Mutating a minibinder against arsenate reductase ArsC

The target is the bacterial arsenate reductase ArsC: MKILFLCVANSARSQLAEGLAKSIFGDKAEIESAGSQPSGKVQPYAIEVLKEVGIDISKNYSKFYDELSPKFFVNLDYVITLCAEEVCPVLSSAKAKKLHWPIPDPASAPEDKKLEAFRSARDSIRSKLEDFSKLHF

The starting minibinder is: NLSADEVYEEFDNRSKAFVEENVDAEDEDAVLDELYALYKKYKKLLKPSDYHKLFMQLQGMILAFAYLREKMNQ

All structures and binding effects here come from computation, not measurement.

Q: Does mutating the binder's tyrosine 51 and phenylalanine 55 to aspartate make it stickier to the target?

A: No, it is predicted to be far less sticky. In the starting design, Tyr51 rests on target Phe64, while Phe55 nestles among target Phe64, Tyr65, Asp66, Phe73 and Leu91. The mutant has no reliable bound structure. Small, charged side chains probably suit this largely oily patch poorly.

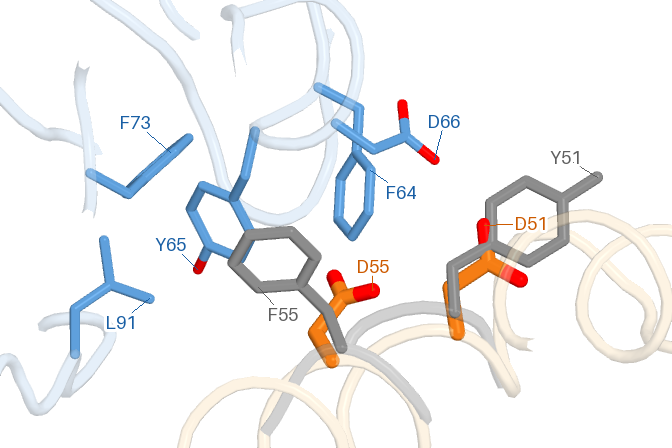
Tyrosine 51 and phenylalanine 55 to aspartate, overlaid on the earlier pose, with old side chains gray, new ones orange, and target Phe64, Tyr65, Asp66, Phe73 and Leu91 blue. These views use one predicted model apiece and draw its polar contacts as dashes; the description keeps to bonds found in a majority of the models.

Q: Any binding benefit from lysine 43 to glutamate?

A: None. It's a predicted liability. Lys43, on the binder's second helix, forms a salt bridge with target Asp66, and the mutant cannot be placed with confidence. Reversing the charge likely turns attraction into repulsion.

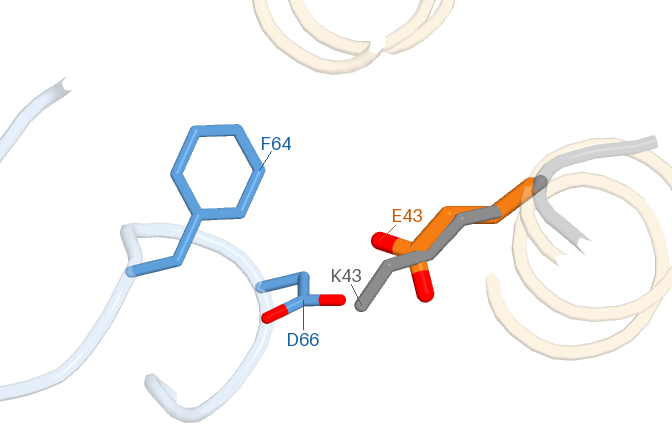
Lysine 43 to glutamate, with target Phe64 and Asp66.

Q: Will glutamine 59 to leucine let the binder engage the target more strongly?

A: Yes, far more strongly, by prediction. Gln59, on the third helix, touches target Phe73. Leucine keeps that contact and adds target Ser93, while binder Ile62 now meets target Pro70. A nonpolar side chain probably suits the aromatic ring better than an amide, which is costly to pull out of water. This becomes the best design so far, and Leu59 carries forward.

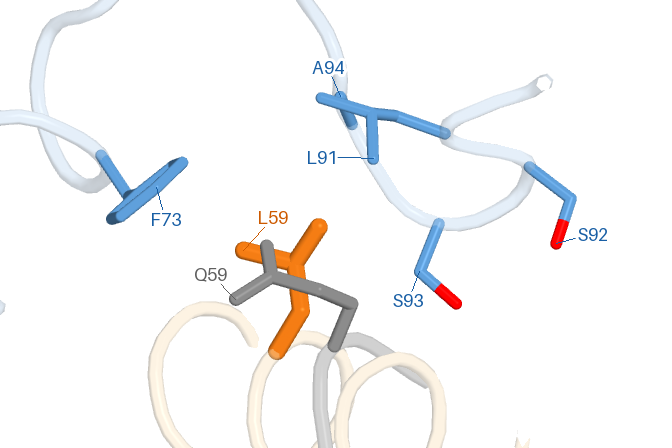
Glutamine 59 to leucine, with target Phe73, Leu91 and Ser93.

Q: Would valine 23 to alanine hurt how this binder sticks?

A: No, no real effect is expected. Neither side chain makes lasting contact with the target from this binder loop. Leu59 slips off target Ser93 at no evident cost, and Val23 stays.

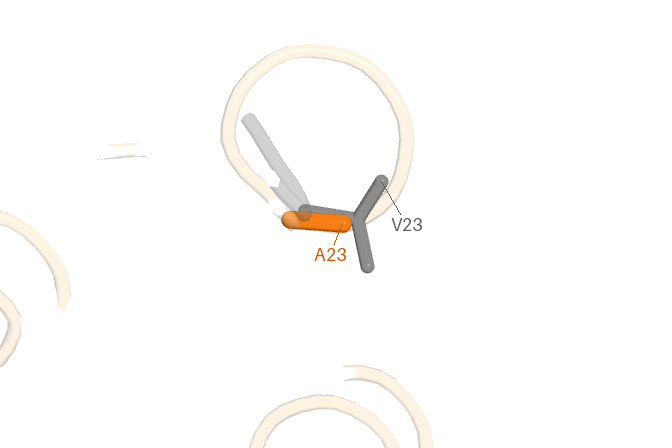
Valine 23 to alanine, with no target residue close enough to draw.

Q: Do lysine 43 to isoleucine and phenylalanine 55 to leucine make the binder stickier?

A: No, far less sticky in the prediction. The pair removes both the salt bridge to target Asp66 and the ring lying against the target's aromatic residues, and no convincing complex emerges. This trial cannot divide the blame.

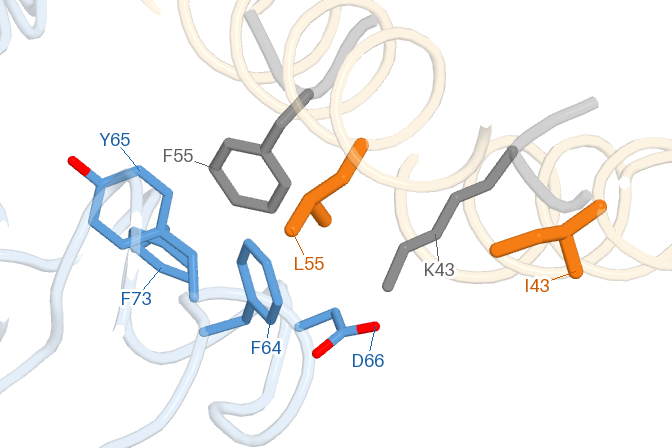
Lysine 43 to isoleucine and phenylalanine 55 to leucine, with target Phe64, Tyr65, Asp66 and Phe73.

Q: Any binding benefit from leucine 32 to arginine with phenylalanine 55 to methionine?

A: None. Together they are a large predicted liability. Binder Leu32 normally leans on target Pro70, and the mutant's placement is uncertain. A charge may be unwelcome beside that nonpolar ring, and flexible methionine may be a poor stand-in for flat phenylalanine.

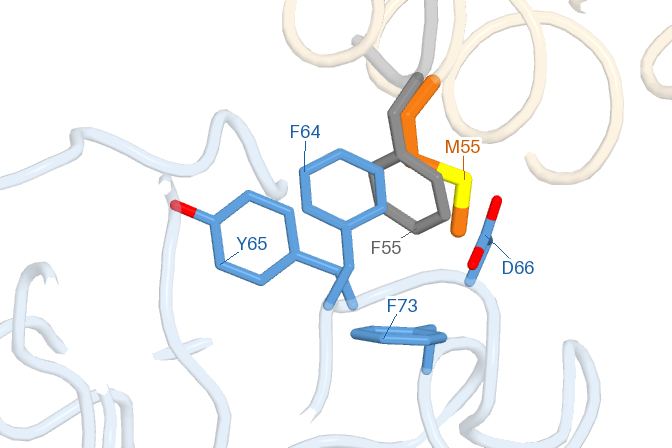
Phenylalanine 55 to methionine, with target Phe64, Tyr65, Asp66 and Phe73.

Q: Will histidine 52 to glutamate let the binder engage more strongly?

A: No, about as strongly, as modelled. Binder His52 touches target Tyr65 and hydrogen bonds to both it and the backbone of target Val90. Glutamate drops the backbone bond, and binder Leu63 leaves target Ser93, but the Tyr65 interactions survive, which may be enough. His52 stays.

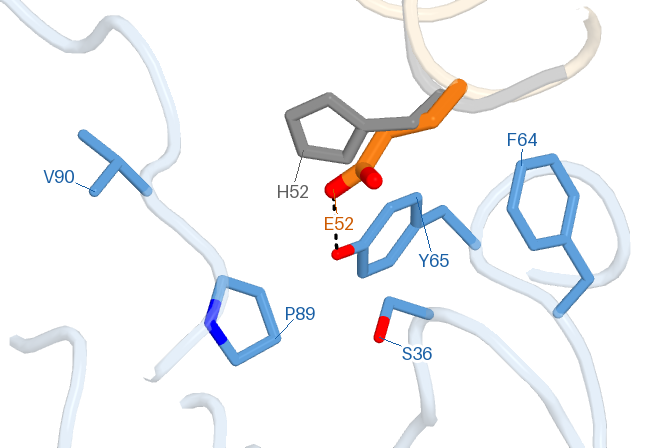
Histidine 52 to glutamate, with target Tyr65, Pro89 and Val90.

Q: Would leucine 59 to alanine hurt binding?

A: Yes, it's predicted to hurt badly. Alanine still touches target Phe73 but misses Ser93. Binder Ile62 loses target Pro70, although Phe55 gains target Leu91. Taken with the glutamine result, this suggests position 59 needs both bulk and nonpolar character.

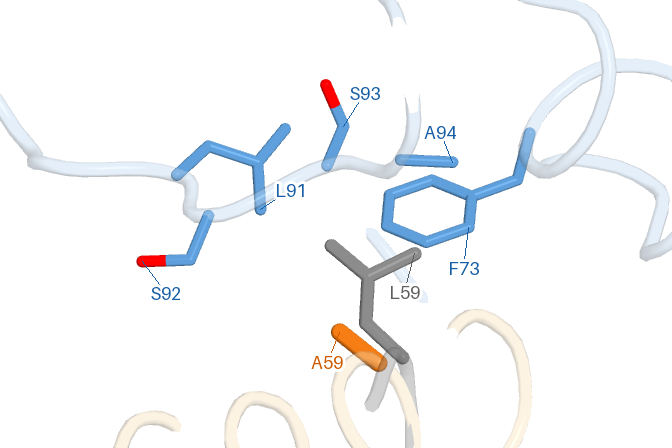
Leucine 59 to alanine, with target Phe73, Leu91 and Ser93.

Q: Do leucine 32 to glutamate and histidine 52 to aspartate make the binder stickier?

A: No, it is computed to be far less sticky. With no trustworthy bound structure, the reasons are guesses. Glutamate may sit badly where leucine meets target Pro70, and aspartate may be too short for the hydrogen bond to target Tyr65 that histidine and glutamate both make.

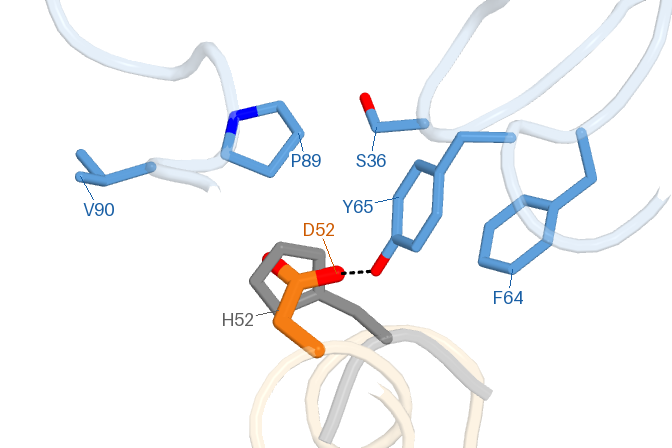
Histidine 52 to aspartate, with target Tyr65, Pro89 and Val90.

Q: Any binding benefit from phenylalanine 55 to valine with isoleucine 62 to phenylalanine?

A: None. The predicted penalty is large. Phe62 reaches beyond target Pro70 to Phe73 and Val74, but Val55 loses Phe73. Binder Tyr36 also shifts from target Leu68 and Pro70 to Asp66, and Leu59 loses target Ser93. A ring at 62 apparently cannot replace the one at 55.

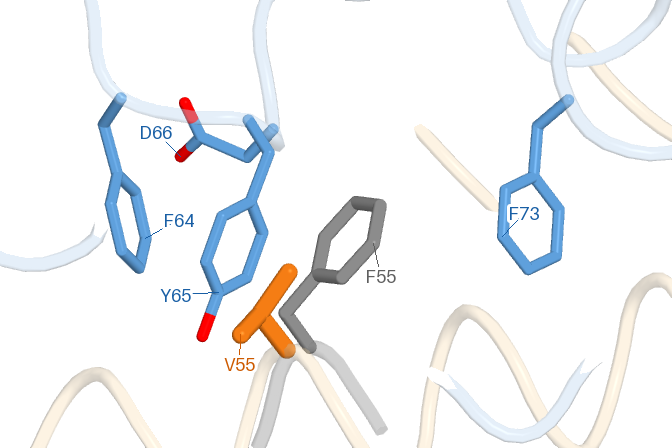
Phenylalanine 55 to valine, with target Phe64, Tyr65, Asp66 and Phe73.

Q: Will alanine 66 to glutamate and tyrosine 67 to isoleucine let the binder engage more strongly?

A: No, predicted binding is about the same. The original residues only graze target Val74 and Lys95, respectively. Glu66 settles against Val74, while Ile67 finds no steady partner. Binder Met56 and Leu63 gain contacts with target Ser93 and Lys95, but Ile62 loses target Pro70. Neither mutation is kept.

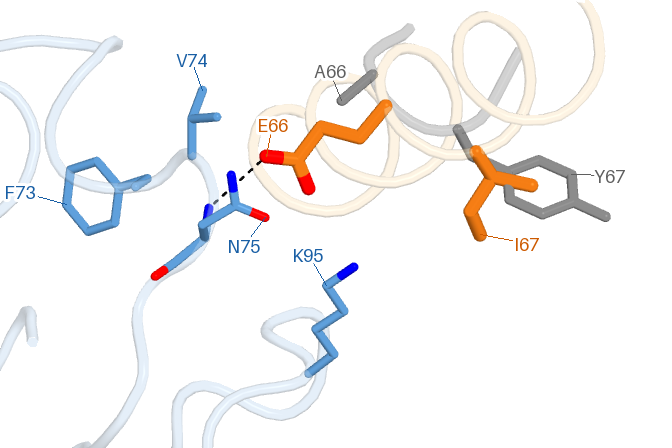
Alanine 66 to glutamate and tyrosine 67 to isoleucine, with target Val74 and Lys95.

Q: Would phenylalanine 55 to leucine alone hurt how the binder sticks?

A: Yes, it's expected to hurt a great deal. Phe55 spans target Phe64, Tyr65, Asp66 and Phe73, whereas the leucine version finds no dependable fit. Being hydrophobic seems insufficient here, and the ring's size and flat shape probably matter.

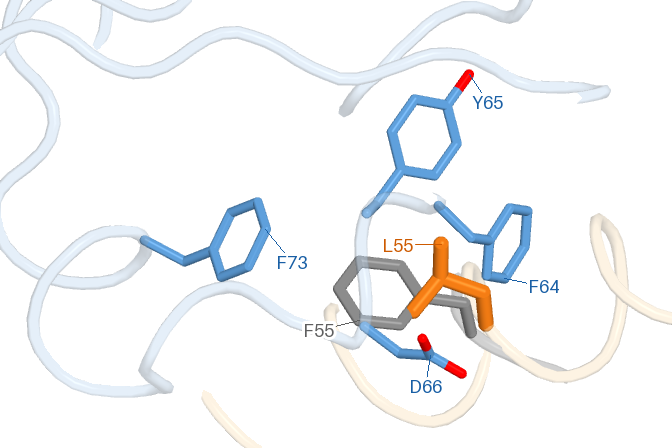
Phenylalanine 55 to leucine, with target Phe64, Tyr65, Asp66 and Phe73.

Q: Does tyrosine 67 to tryptophan make the binder stickier?

A: No, about equally sticky in the model. Tyr67 only brushes target Lys95, and tryptophan holds no consistent contact, so the larger ring seems to have nothing to grip. Tyr67 stays.

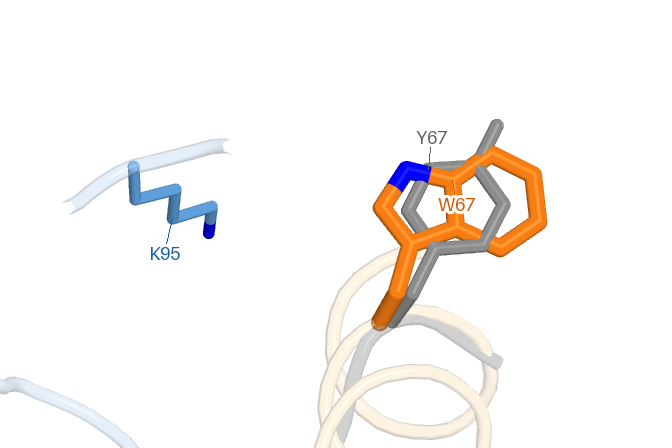
Tyrosine 67 to tryptophan, with target Lys95.

Q: Any binding benefit from leucine 32 to phenylalanine with phenylalanine 55 to valine?

A: None. The pair is a computed liability. Phe32 touches target Lys71 as well as Pro70, and binder Glu70 gains a salt bridge to target Lys95. However, Val55 again misses target Phe73, His52 loses its hydrogen bond to target Tyr65, and binder Asp29 and Leu59 shed contacts. The losses apparently outweigh the gains.

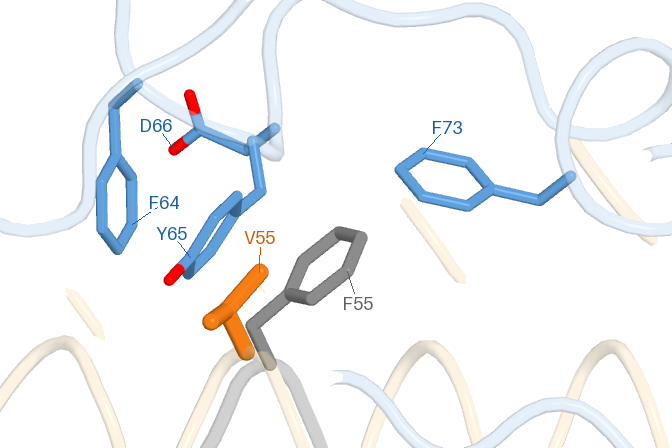
Phenylalanine 55 to valine, with target Phe64, Tyr65, Asp66 and Phe73.

Q: Will lysine 40 to phenylalanine and methionine 56 to glutamine let the binder engage more strongly?

A: Yes, more strongly, by prediction. Lys40 has no stable target partner, whereas Phe40 lies against target Asp66. Gln56 trades methionine's contacts with target Tyr65 and Leu91 for Ser92, hydrogen bonding to its backbone. Elsewhere, binder Tyr36 and Phe55 gain contacts, while Leu59 and Ile62 give some up. The added ring, the amide's bond or both could explain the gain. Both mutations join the best design so far.

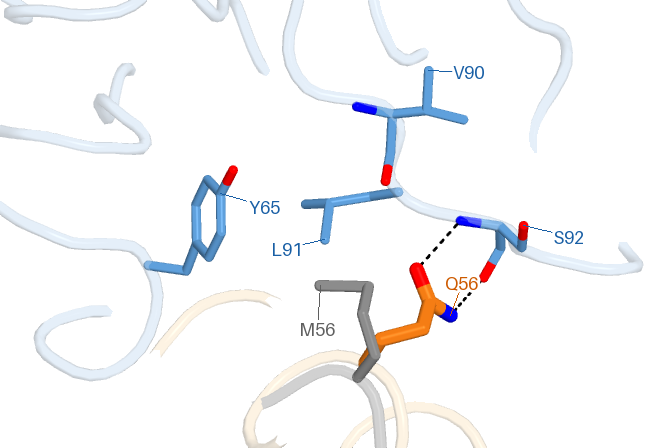
Methionine 56 to glutamine, with target Tyr65, Val90, Leu91 and Ser92.

Q: Would tyrosine 36 to tryptophan hurt binding?

A: Yes, it's predicted to hurt. Binder Tyr36 sits against target Asp66 and Pro70 and hydrogen bonds to the backbone of Leu68. Tryptophan bonds to the Asp66 backbone instead and reaches target Phe73, but binder Leu32 comes off Pro70. The bulkier ring may disturb the local fit.

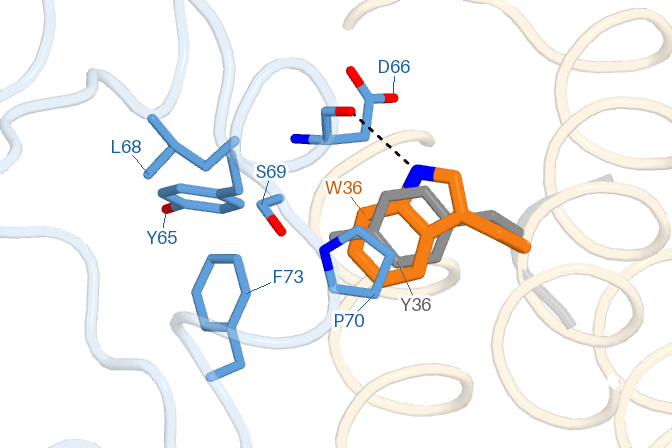
Tyrosine 36 to tryptophan, with target Asp66, Leu68, Pro70 and Phe73.

Q: Does isoleucine 62 to leucine make the binder stickier?

A: Yes, it is modelled as stickier. In the best design so far, Ile62 only skims target Pro70 and Val74. Leucine rests against Pro70, and binder Leu32 gains Val74. The two side chains are isomers, so shape is the likely explanation. Leu62 is kept.

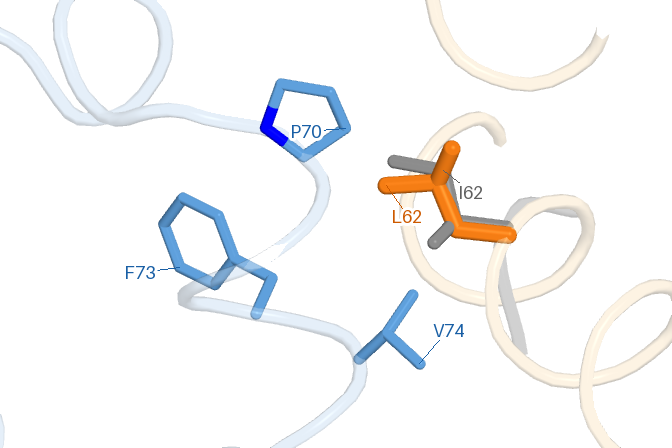
Isoleucine 62 to leucine, with target Pro70, Phe73 and Val74.

Q: With Leu62 in place, any binding benefit from tyrosine 36 to tryptophan?

A: None. It's again a predicted liability. Tryptophan keeps target Pro70 but forfeits the hydrogen bond to Leu68. Binder Leu62 moves from target Pro70 to Phe73, Leu32 loses target Val74, and Gln56 rearranges its contacts. Both tryptophan trials lose the Leu68 bond, suggesting that tyrosine's hydroxyl matters.

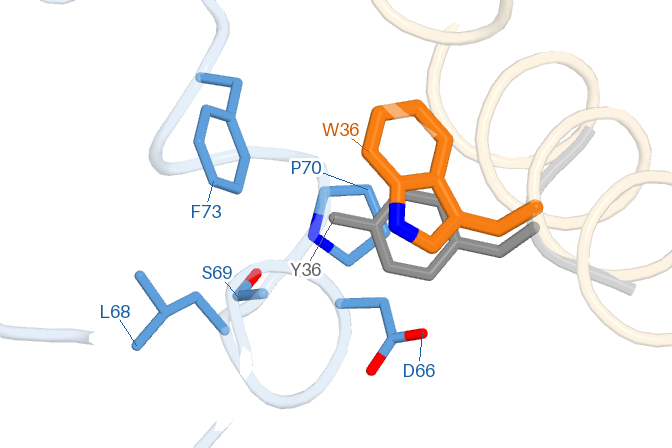
Tyrosine 36 to tryptophan, with target Asp66, Leu68, Pro70 and Phe73.

The overall best design, predicted to bind far better than the start, carries lysine 40 to phenylalanine, methionine 56 to glutamine, glutamine 59 to leucine and isoleucine 62 to leucine: NLSADEVYEEFDNRSKAFVEENVDAEDEDAVLDELYALYFKYKKLLKPSDYHKLFQQLLGMLLAFAYLREKMNQ

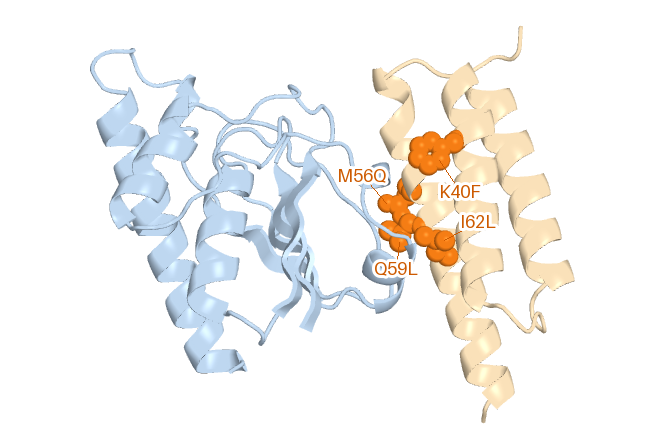
The final complex, with the target pale blue, the binder pale orange and the mutated side chains as orange spheres.

Against this target, the predictions favor a well-fitted nonpolar core on the binder's third helix: phenylalanine at 55 against target Phe64, Tyr65 and Phe73, leucine at 59 against Phe73, and leucine at 62 against Pro70. Around it, they favor lysine at 43 for target Asp66, tyrosine at 36 for the target's Leu68 backbone, and histidine or glutamate at 52 for target Tyr65. Binder Phe40 and Gln56 are supported only as a pair.

The predictions argue against replacing Phe55, shrinking Leu59, reversing the charge at 43 or putting tryptophan at 36. Charges at 32 and 51 look risky too, though they appear only alongside other mutations. The substitutions tried at binder positions 23, 66 and 67 make little predicted difference.